# Mutational analysis of a minibinder against nuclear receptor 2C2-associated protein

A lone arginine supplies the only positive side chain at this site on nuclear receptor 2C2-associated protein from Neoptera. It lies among loops rich in phenylalanine and glycine, which offer aromatic surfaces and backbone groups to a 70-residue helical minibinder.

Target sequence: MTCLLKEQKFECRVSSVLNKNVKSYGKQFMFDDDGETCWNSDSGSPQWVLISFPQEVDLSSIEIQFQGGFAGQKSHVEAGADSKSLEKVQDIYPEDINTTQLFKLNSVIKAKVFKIVFESSTDFFGRIIIYKLSLIS

Starting binder sequence: GPSPAEKAEEEKEARALFEQAKRKMRSYRKDPKKPKAGRKLVLEDLAPLIKTPAFKRAGLLPEYEAVMAQ

The two are predicted to dock like this:
Amino acid sequence: MTCLLKEQKFECRVSSVLNKNVKSYGKQFMFDDDGETCWNSDSGSPQWVLISFPQEVDLSSIEIQFQGGFAGQKSHVEAGADSKSLEKVQDIYPEDINTTQLFKLNSVIKAKVFKIVFESSTDFFGRIIIYKLSLIS
Amino acid sequence: GPSPAEKAEEEKEARALFEQAKRKMRSYRKDPKKPKAGRKLVLEDLAPLIKTPAFKRAGLLPEYEAVMAQ
């Protein structure tokens, strides 16, 4: 098992950042191994995280640690060659808890780009908070 | 001004947000990690909410004060 985001170069984009305050709530806080820092999206649904690799990788599972009260509800994973050619590969259904959750994919997905789409949130305003995101081969 | 039906709907939404905020705060209070991000954002939601006419009309201020005293 390999933690892709620790062992390979990647780029990340997110749908939004709370109040556009990237210094406090930006995407980088999903990957800094600091349990006190996190990405906070802005209001509205859907919210998403997009990860791009310089070459194809094999994705077997996704780990996400949300803040309870700001977790995804109905969600899905997309994959493809670039951000403009993504196709849905699987639905996922996060629980509204603070601990790391593992989402095993039905099959290994080989692609360069992966997108996790939170179609709704447990938060009244649709916000998502993520402390840690891992992609596992 | 908002109609009686619009006022009732605004009050229902204010209560729904407040009930969700209370549930989050109870959960965070019991969490041994004492999560700061969620608590901070809930408090930031509540600050403008308690000033709204809908929140006041719903009679929620005494309950808010009790929650914050915990």
């Amino acid at each position: 098992m390999t933690c892709l985001l620790k062992e390979q170069k990647f780029e990340c984009r997110v749908s939004s950042v709370l109040n556009k305050n990237v210094k406090s709530y930006g995407k980088q806080f999903m990957f800094d191994d600091d349990g006190e820092t996190c990405w906070n999206s802005d209001s509205g649904s859907p919210q998403w995280v997009l990860i791009s690799f310089p070459q194809e990788v094999d994705l077997s599972s996704i780990e996400i640690q949300f803040q309870g009260g700001f977790a995804g509800q109905k969600s899905h994973v997309e994959a493809g060659a670039d951000s403009k050619s993504l196709e849905k590969v699987q639905d996922i259904y996060p629980e509204d808890i603070n601990t790391t959750q593992l989402f095993k994919l039905n099959s290994v997905i080989k692609a360069k780009v992966f997108k996790i789409v939170f179609e709704s949130s447990t938060d009244f305003f649709g916000r998502i908070i993520i402390y840690k995101l891992s992609l596992i081969s | 001004g908002p109609s009686p039906a619009e006022k009732a709907e605004e009050e229902k939404e204010a209560r729904a947000l407040f009930e969700q905020a209370k549930r989050k705060m109870r959960s965070y209070r019991k969490d041994p990690k004492k999560p700061k991000a969620g608590r901070k954002l809930v408090l930031e939601d509540l600050a403008p909410l308690i000033k709204t006419p809908a929140f006041k009309r719903a009679g929620l201020l005494p309950e808010y004060e009790a929650v914050m005293a915990q």

All structures here are generated by modelling, and every effect on binding is predicted from them rather than measured.

In the starting binder's first helix, L17 rests against target F124 and F125, while Q20 hydrogen-bonds to the backbone of target T122 and F124. Binder K24 and Y28 bond to the backbone of target G69 and G68, respectively, and K24 forms a salt bridge with target D123. A loop leads to the second helix, where K40 bonds to target Y25, L41 contacts target L18, F70 and R127, and D45 pairs with that arginine.

Each variant is made from and compared with the reference, the best design so far. Mutations always refer to the binder.

## 1. Q20→N/G38→W/K40→L

Q20→N/G38→W/K40→L underperforms the starting design in silico. The shorter N20 keeps its bonds to the target backbone but no longer lies against target D123, and L40 cannot hydrogen-bond to target Y25. Binder L41 also loses target R127. New contacts from W38, in the second helix, to target Q67 and F70 apparently fail to compensate.

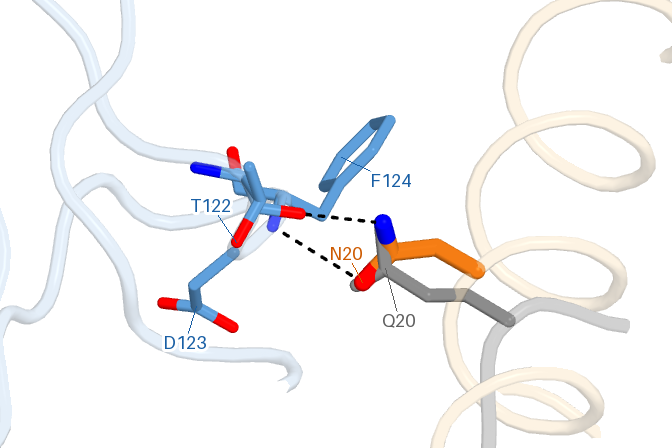
Q20→N is shown with target T122, D123 and F124, with the old side chain gray, the new one orange and target residues blue. Throughout, dashed lines are the polar contacts of just the one model drawn; a bond that most other predictions lack is treated as absent in the text.

## 2. K34→N/L43→H

K34→N/L43→H is predicted to bind far worse, and the binder cannot be placed reliably. Neither K34 in the loop nor L43 in the second helix has a stable target contact in the reference, so the contacts do not explain the loss.

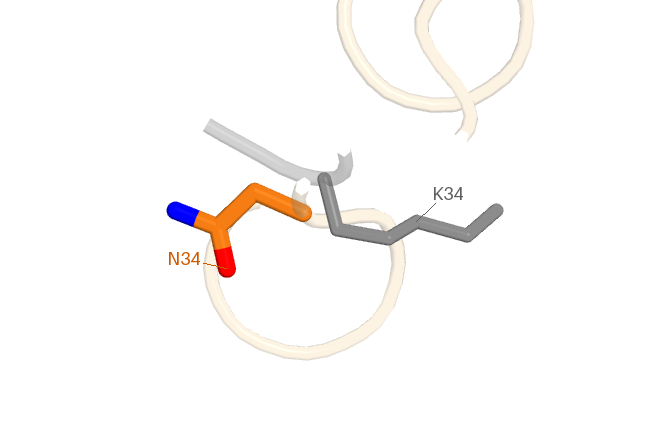
K34→N is overlaid on the reference pose, with no target residue near enough to draw.

## 3. K34→N/A58→L

With K34→N/A58→L, the modelled interaction gets stronger, and this variant becomes the reference. Neither position 34 nor position 58, in the third helix, engages the target consistently before or after, so the benefit may be indirect. Because K34→N also appears in variant 2, L43→H is the likelier cause of that earlier loss.

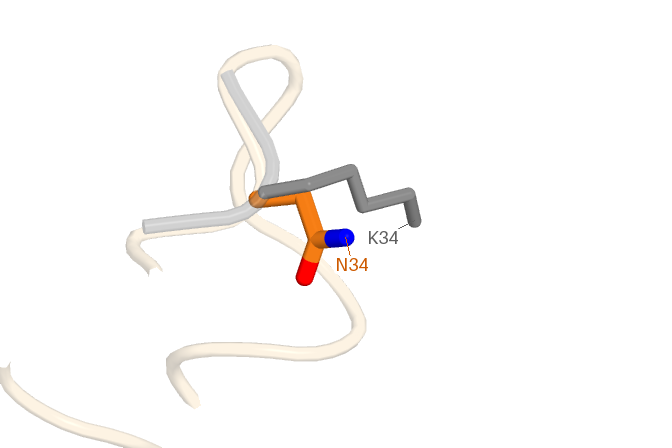
K34→N is shown with no target residue within drawing range.

## 4. M25→L/P35→T/P48→K

M25→L/P35→T/P48→K outperforms the reference in silico and is carried forward. Helical positions 25 and 48 remain without lasting target contacts. In the loop, P35 lay against target Q67, whereas T35 only grazes target Q67, N98 and Y131.

Its neighbours engage instead. The binder's K33 backbone bonds to target N98, replacing a bond from D31, while N34 bonds to the backbone of target G35 and, through its own backbone, to target Q67. Removing a proline may free the loop to settle, although no single mutation can be credited.

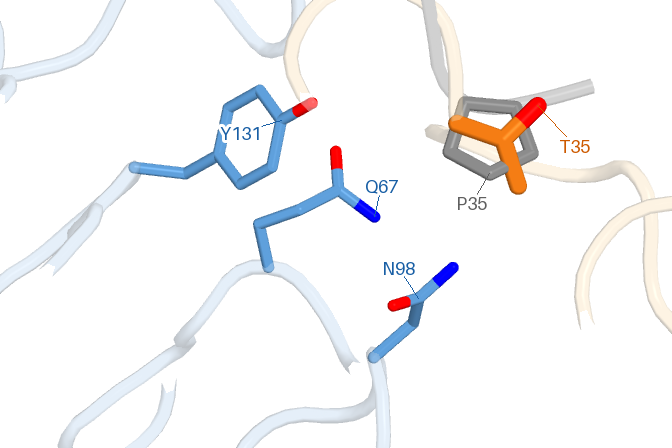
P35→T is shown beside target Q67, N98 and Y131.

## 5. Q20→K/K33→I/D45→E

Q20→K/K33→I/D45→E is predicted to be very harmful, leaving no dependable binding geometry. Lysine removes the Q20 amide that bonded to the target backbone, and glutamate lengthens the acid that paired with target R127. Branched I33 might also disturb the loop's bond to target N98. Their separate effects are unresolved.

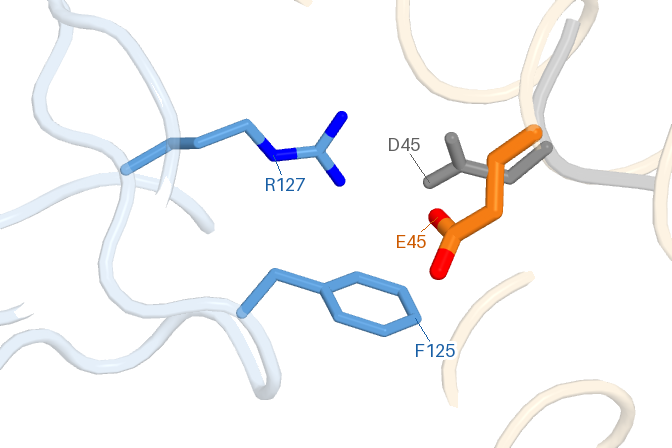
D45→E is shown with target F125 and R127.

## 6. Y28→L/T35→P/A37→Q

The modelled interaction gets weaker with Y28→L/T35→P/A37→Q. The binder shifts: L28 and P35 lie against target Q67, and position 37, in the second helix, trades target I129 for Y25. Hydrogen bonds from binder positions 24, 28, 33 and 34 are lost. These probably outweigh the gains, which include a bond from binder D31 to target Y131.

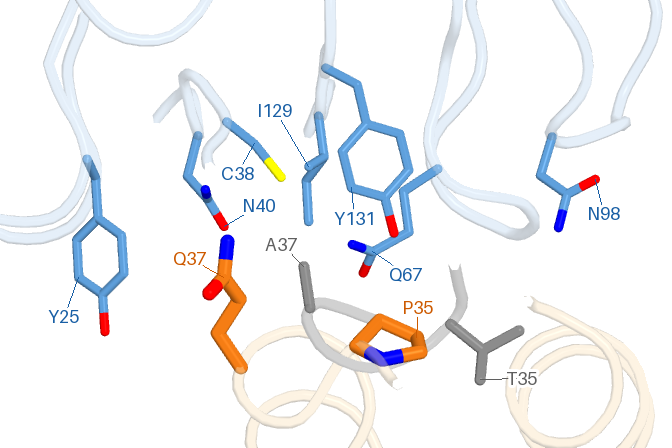
A37→Q and T35→P are shown amid target residues including Y25, Q67, N98, I129 and Y131.

## 7. Y28→L/T35→Q/K40→I

Y28→L/T35→Q/K40→I underperforms by a wide margin in silico. The aliphatic L28 and I40 cannot reproduce the hydrogen bonds to target G68 and Y25, and Q35 finds no regular partner. Binder K24, K33 and N34 lose the same bonds as in variant 6, suggesting that Y28 helps position its neighbours.

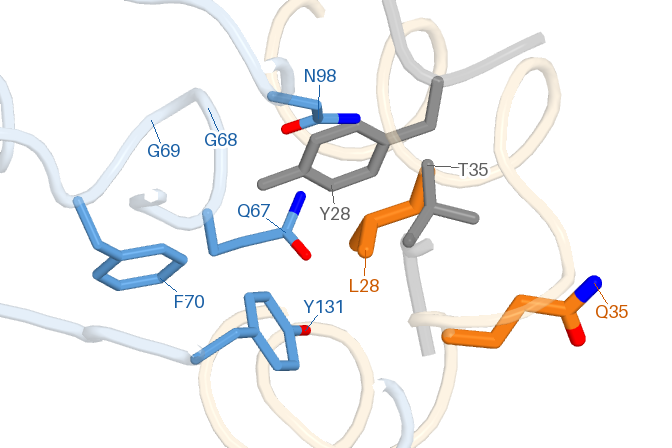
Y28→L and T35→Q are shown with target Q67, G68, G69, F70, N98 and Y131.

## 8. K24→E/D45→Q

Predicted binding is much worse for K24→E/D45→Q, which yields no trustworthy pose. Both salt bridges are affected: an acid replaces the lysine that faced target D123, and a neutral amide replaces the partner of target R127. Lost charge complementarity is a plausible cause.

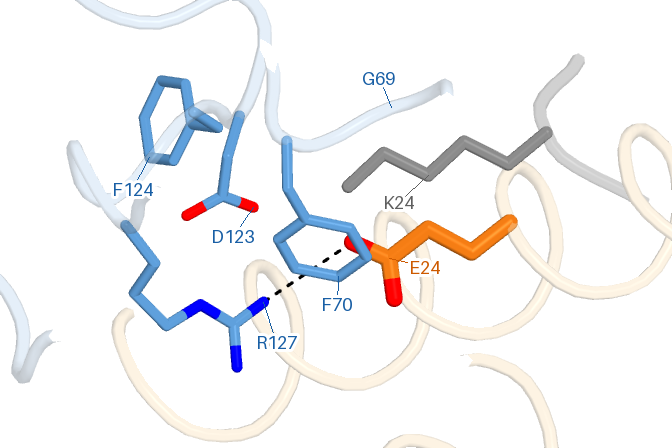
K24→E is shown with target G69, F70, D123, F124 and R127.

## 9. A16→K/D45→F

A16→K/D45→F greatly weakens the modelled interaction. In the first helix, K16 loses alanine's faint contact with target F124. F45 still meets target F125 but cannot form the salt bridge with target R127, and binder N34 loses its bond to target G35. Aromatic packing seems a poor substitute for the charge pair.

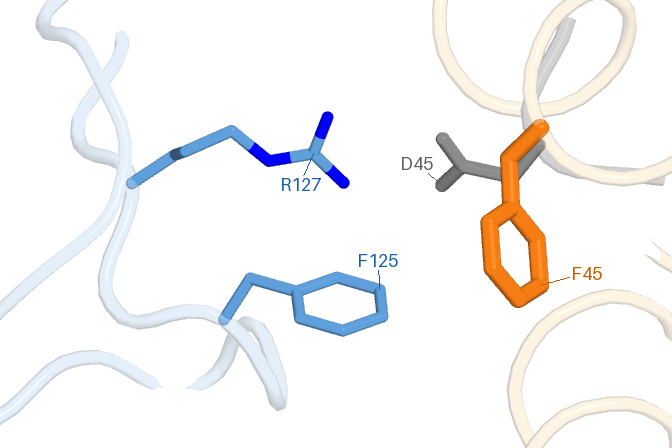
D45→F is shown beside target F125 and R127.

## 10. Q20→E/K24→Y/K33→M

Q20→E/K24→Y/K33→M is expected to bind far worse. E20 and M33 both disengage, the former perhaps because a carboxylate cannot donate hydrogen bonds as an amide does. Y24 lies along target G68 and G69 and bonds to target D96, but gives up the salt bridge with target D123 and the bond to the G69 backbone.

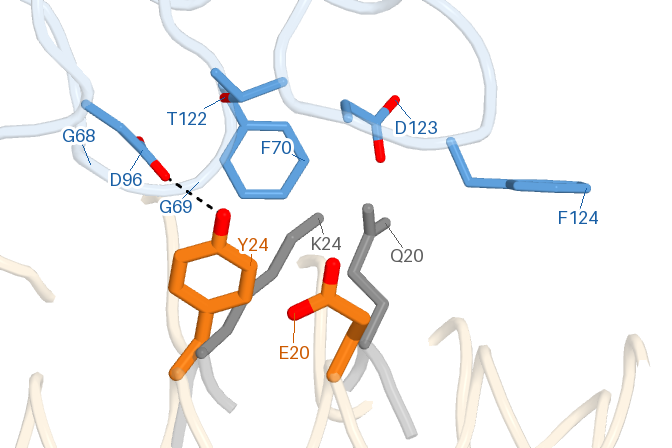
K24→Y and Q20→E are shown with target G68, G69, F70, D96, T122, D123 and F124.

## 11. K36→T/L41→F

The second-helix pair K36→T/L41→F is predicted to be harmful. Position 36 keeps its glancing contacts, while F41 reaches target Y25 and N40 and leaves target R127. Binder K24 and A37 lose their packing against target F70 and I129, respectively. The larger ring may crowd a hydrophobic patch that leucine already fits.

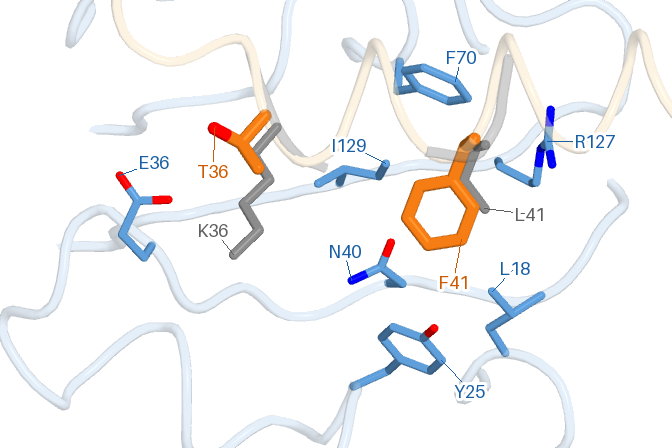
L41→F and K36→T are shown with target L18, Y25, E36, N40, F70, R127 and I129.

## 12. A21→L/T35→V

A21→L/T35→V is predicted to be harmless but no improvement, so the reference stands. Position 21, in the first helix, has no persistent target contact in either form, and V35 only brushes target Q67 and N98. Valine resembles threonine in shape, suggesting that the hydroxyl is dispensable.

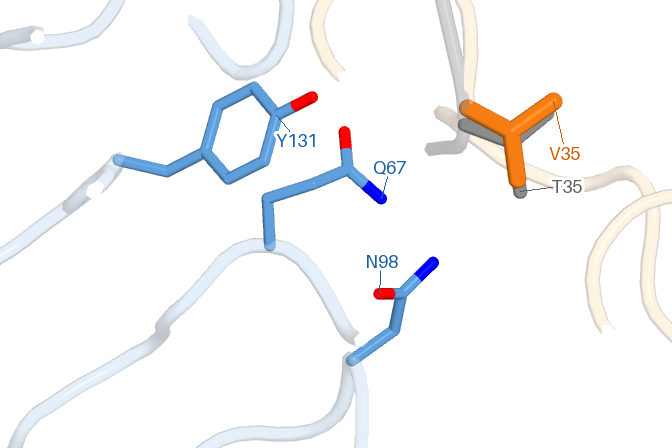
T35→V is shown with target Q67, N98 and Y131.

## 13. L17→V/K33→M/G38→E

With L17→V/K33→M/G38→E, the modelled interaction gets much weaker. V17 retains target F124 and F125, and E38 contacts target Q67 and F70 while bonding to target Y131. However, M33 loses target N98, and binder N34 loses its bonds to target G35, Q67 and Y131. A side chain in place of G38 may displace the loop, though K33→M could contribute.

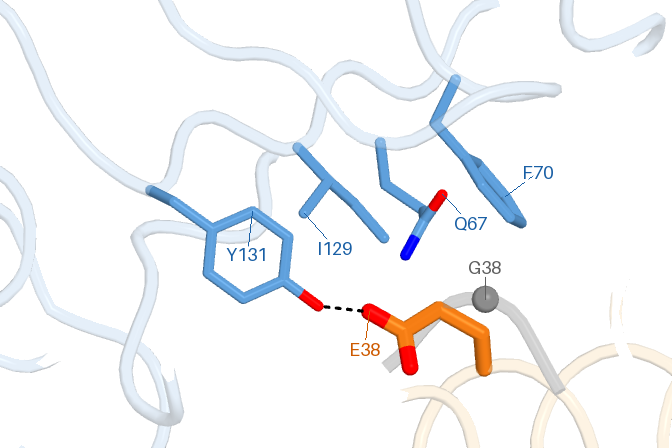
G38→E is shown with target Q67, F70, I129 and Y131.

## 14. A16→W/K24→Q/N34→H

In silico, A16→W/K24→Q/N34→H falls far short of the reference. W16 gains fuller contact with target F124, but neutral Q24 loses the salt bridge with target D123, and H34 touches target G35 without bonding to it. Binder Q20 also loses its bonds to the target backbone, possibly because the tryptophan intrudes from one helical turn away.

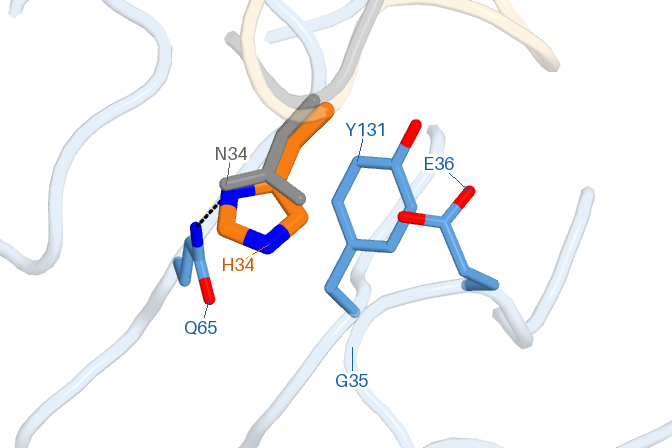
N34→H is shown with target G35, E36, Q65 and Y131.

## 15. K40→Y/V42→I

K40→Y/V42→I, both in the second helix, is predicted to bind worse. I42 meets target F70 as valine does, but Y40 loses the bond to target Y25, and binder K33, N34 and G38 also lose hydrogen bonds. Like leucine and isoleucine before it, tyrosine apparently cannot stand in for lysine's flexible, amine-tipped chain.

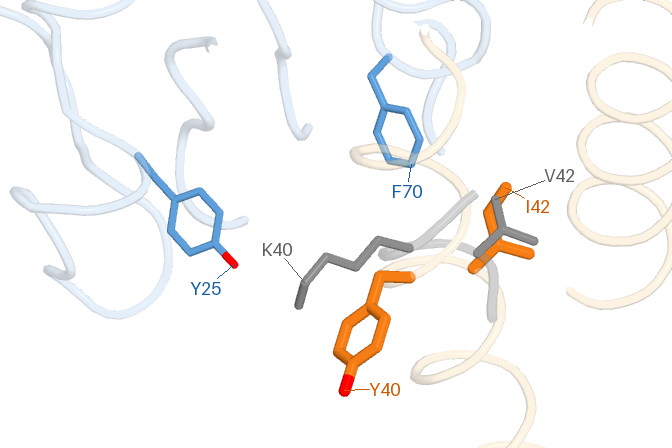
V42→I and K40→Y are shown with target Y25 and F70.

## 16. N34→Y/G38→T

N34→Y/G38→T is predicted to be strongly harmful. Y34 bonds to target Q65 and lies against target N98 and Y131, replacing asparagine's network of hydrogen bonds, while T38 contacts target Q67 and F70. Binder K33, A37 and K40 lose their partners, suggesting that the added bulk disrupts a close fit.

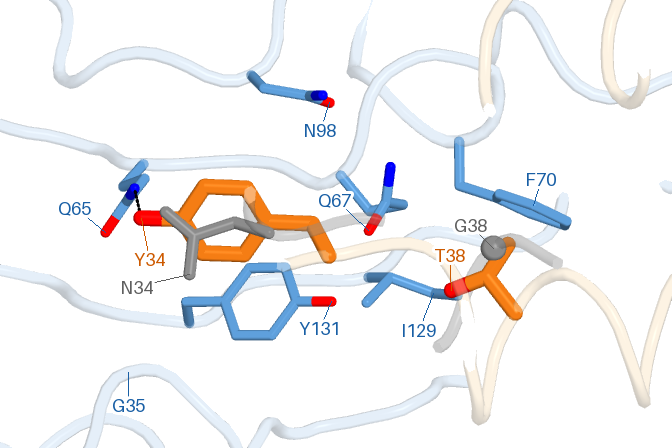
N34→Y and G38→T are shown with target G35, Q65, Q67, F70, N98, I129 and Y131.

## 17. A5→K/P32→G/T35→Q

The modelled interaction is essentially unchanged by A5→K/P32→G/T35→Q, and the reference is kept. Positions 5 (first helix) and 32 (loop) form no lasting target contacts. Q35 bonds to target Q67 and binder N34 to target E36, while the binder backbone loses bonds at K33 and N34. Gains and losses seem to cancel.

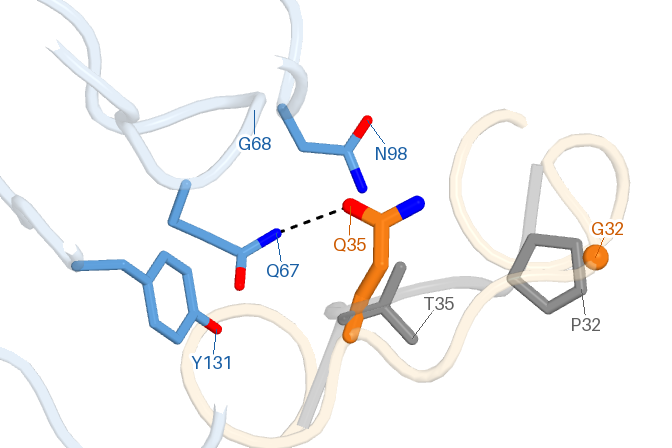
T35→Q and P32→G are shown with target Q67, G68, N98 and Y131.

## 18. A16→S/Q20→F

A16→S/Q20→F underperforms in silico. S16, like alanine, only skims target F124. F20 lies against that residue but loses contact with target D123 and cannot bond to the backbone of target T122 and F124. Although aromatic, this target loop appears to prefer a polar partner here.

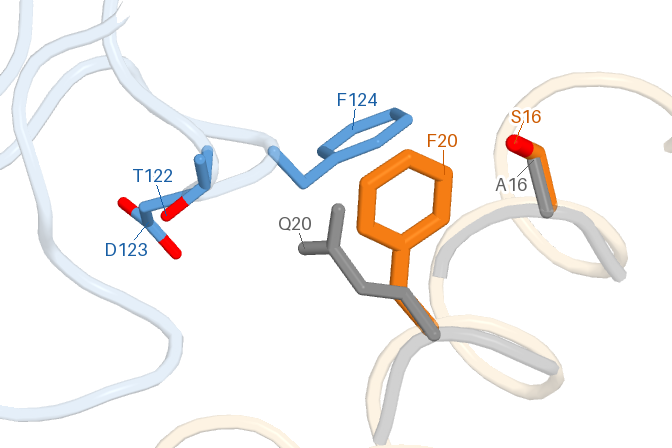
Q20→F and A16→S are shown with target T122, D123 and F124.

## Final design and target preferences

The best design is variant 4, which carries M25→L/K34→N/P35→T/P48→K/A58→L. It is predicted to bind better than the starting design, and its interface is modelled with confidence.

Final binder sequence: GPSPAEKAEEEKEARALFEQAKRKLRSYRKDPKNTKAGRKLVLEDLAKLIKTPAFKRLGLLPEYEAVMAQ

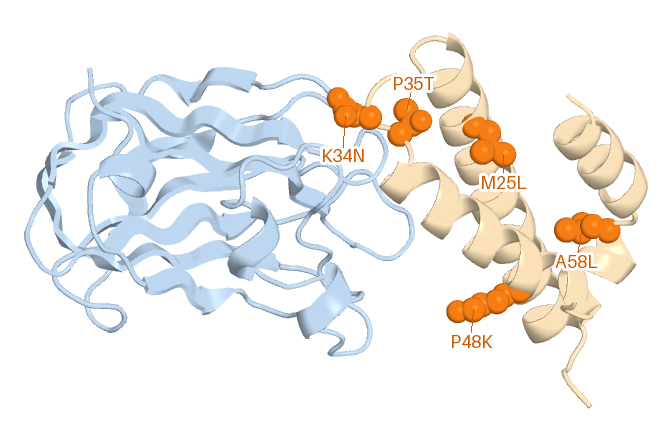
The final complex is shown with the target pale blue, the binder pale orange and side chains that differ from the start as orange spheres.

The predictions favor a binder that complements the target's charges and hydrogen-bonds to its loop backbones, although mutations came in groups and individual preferences are inferred. Lysine at binder position 24 and aspartate at 45 pair with target D123 and R127. Glutamine at 20, tyrosine at 28 and asparagine at 34 bond to the target backbone, and lysine at 40 reaches target Y25. Medium-sized aliphatic residues at binder positions 17, 41 and 42 cover the hydrophobic surfaces of target L18, F70, F124, F125 and I129.

The models also favor glycine at binder position 38 and a loop whose backbone can approach target Q67, N98 and Y131. Binder position 35 can accommodate threonine, valine or glutamine, while proline appears less suitable. The predictions argue against removing either salt bridge, adding bulk at binder positions 34, 38 or 41, and exchanging hydrogen-bonding side chains for hydrophobic contact.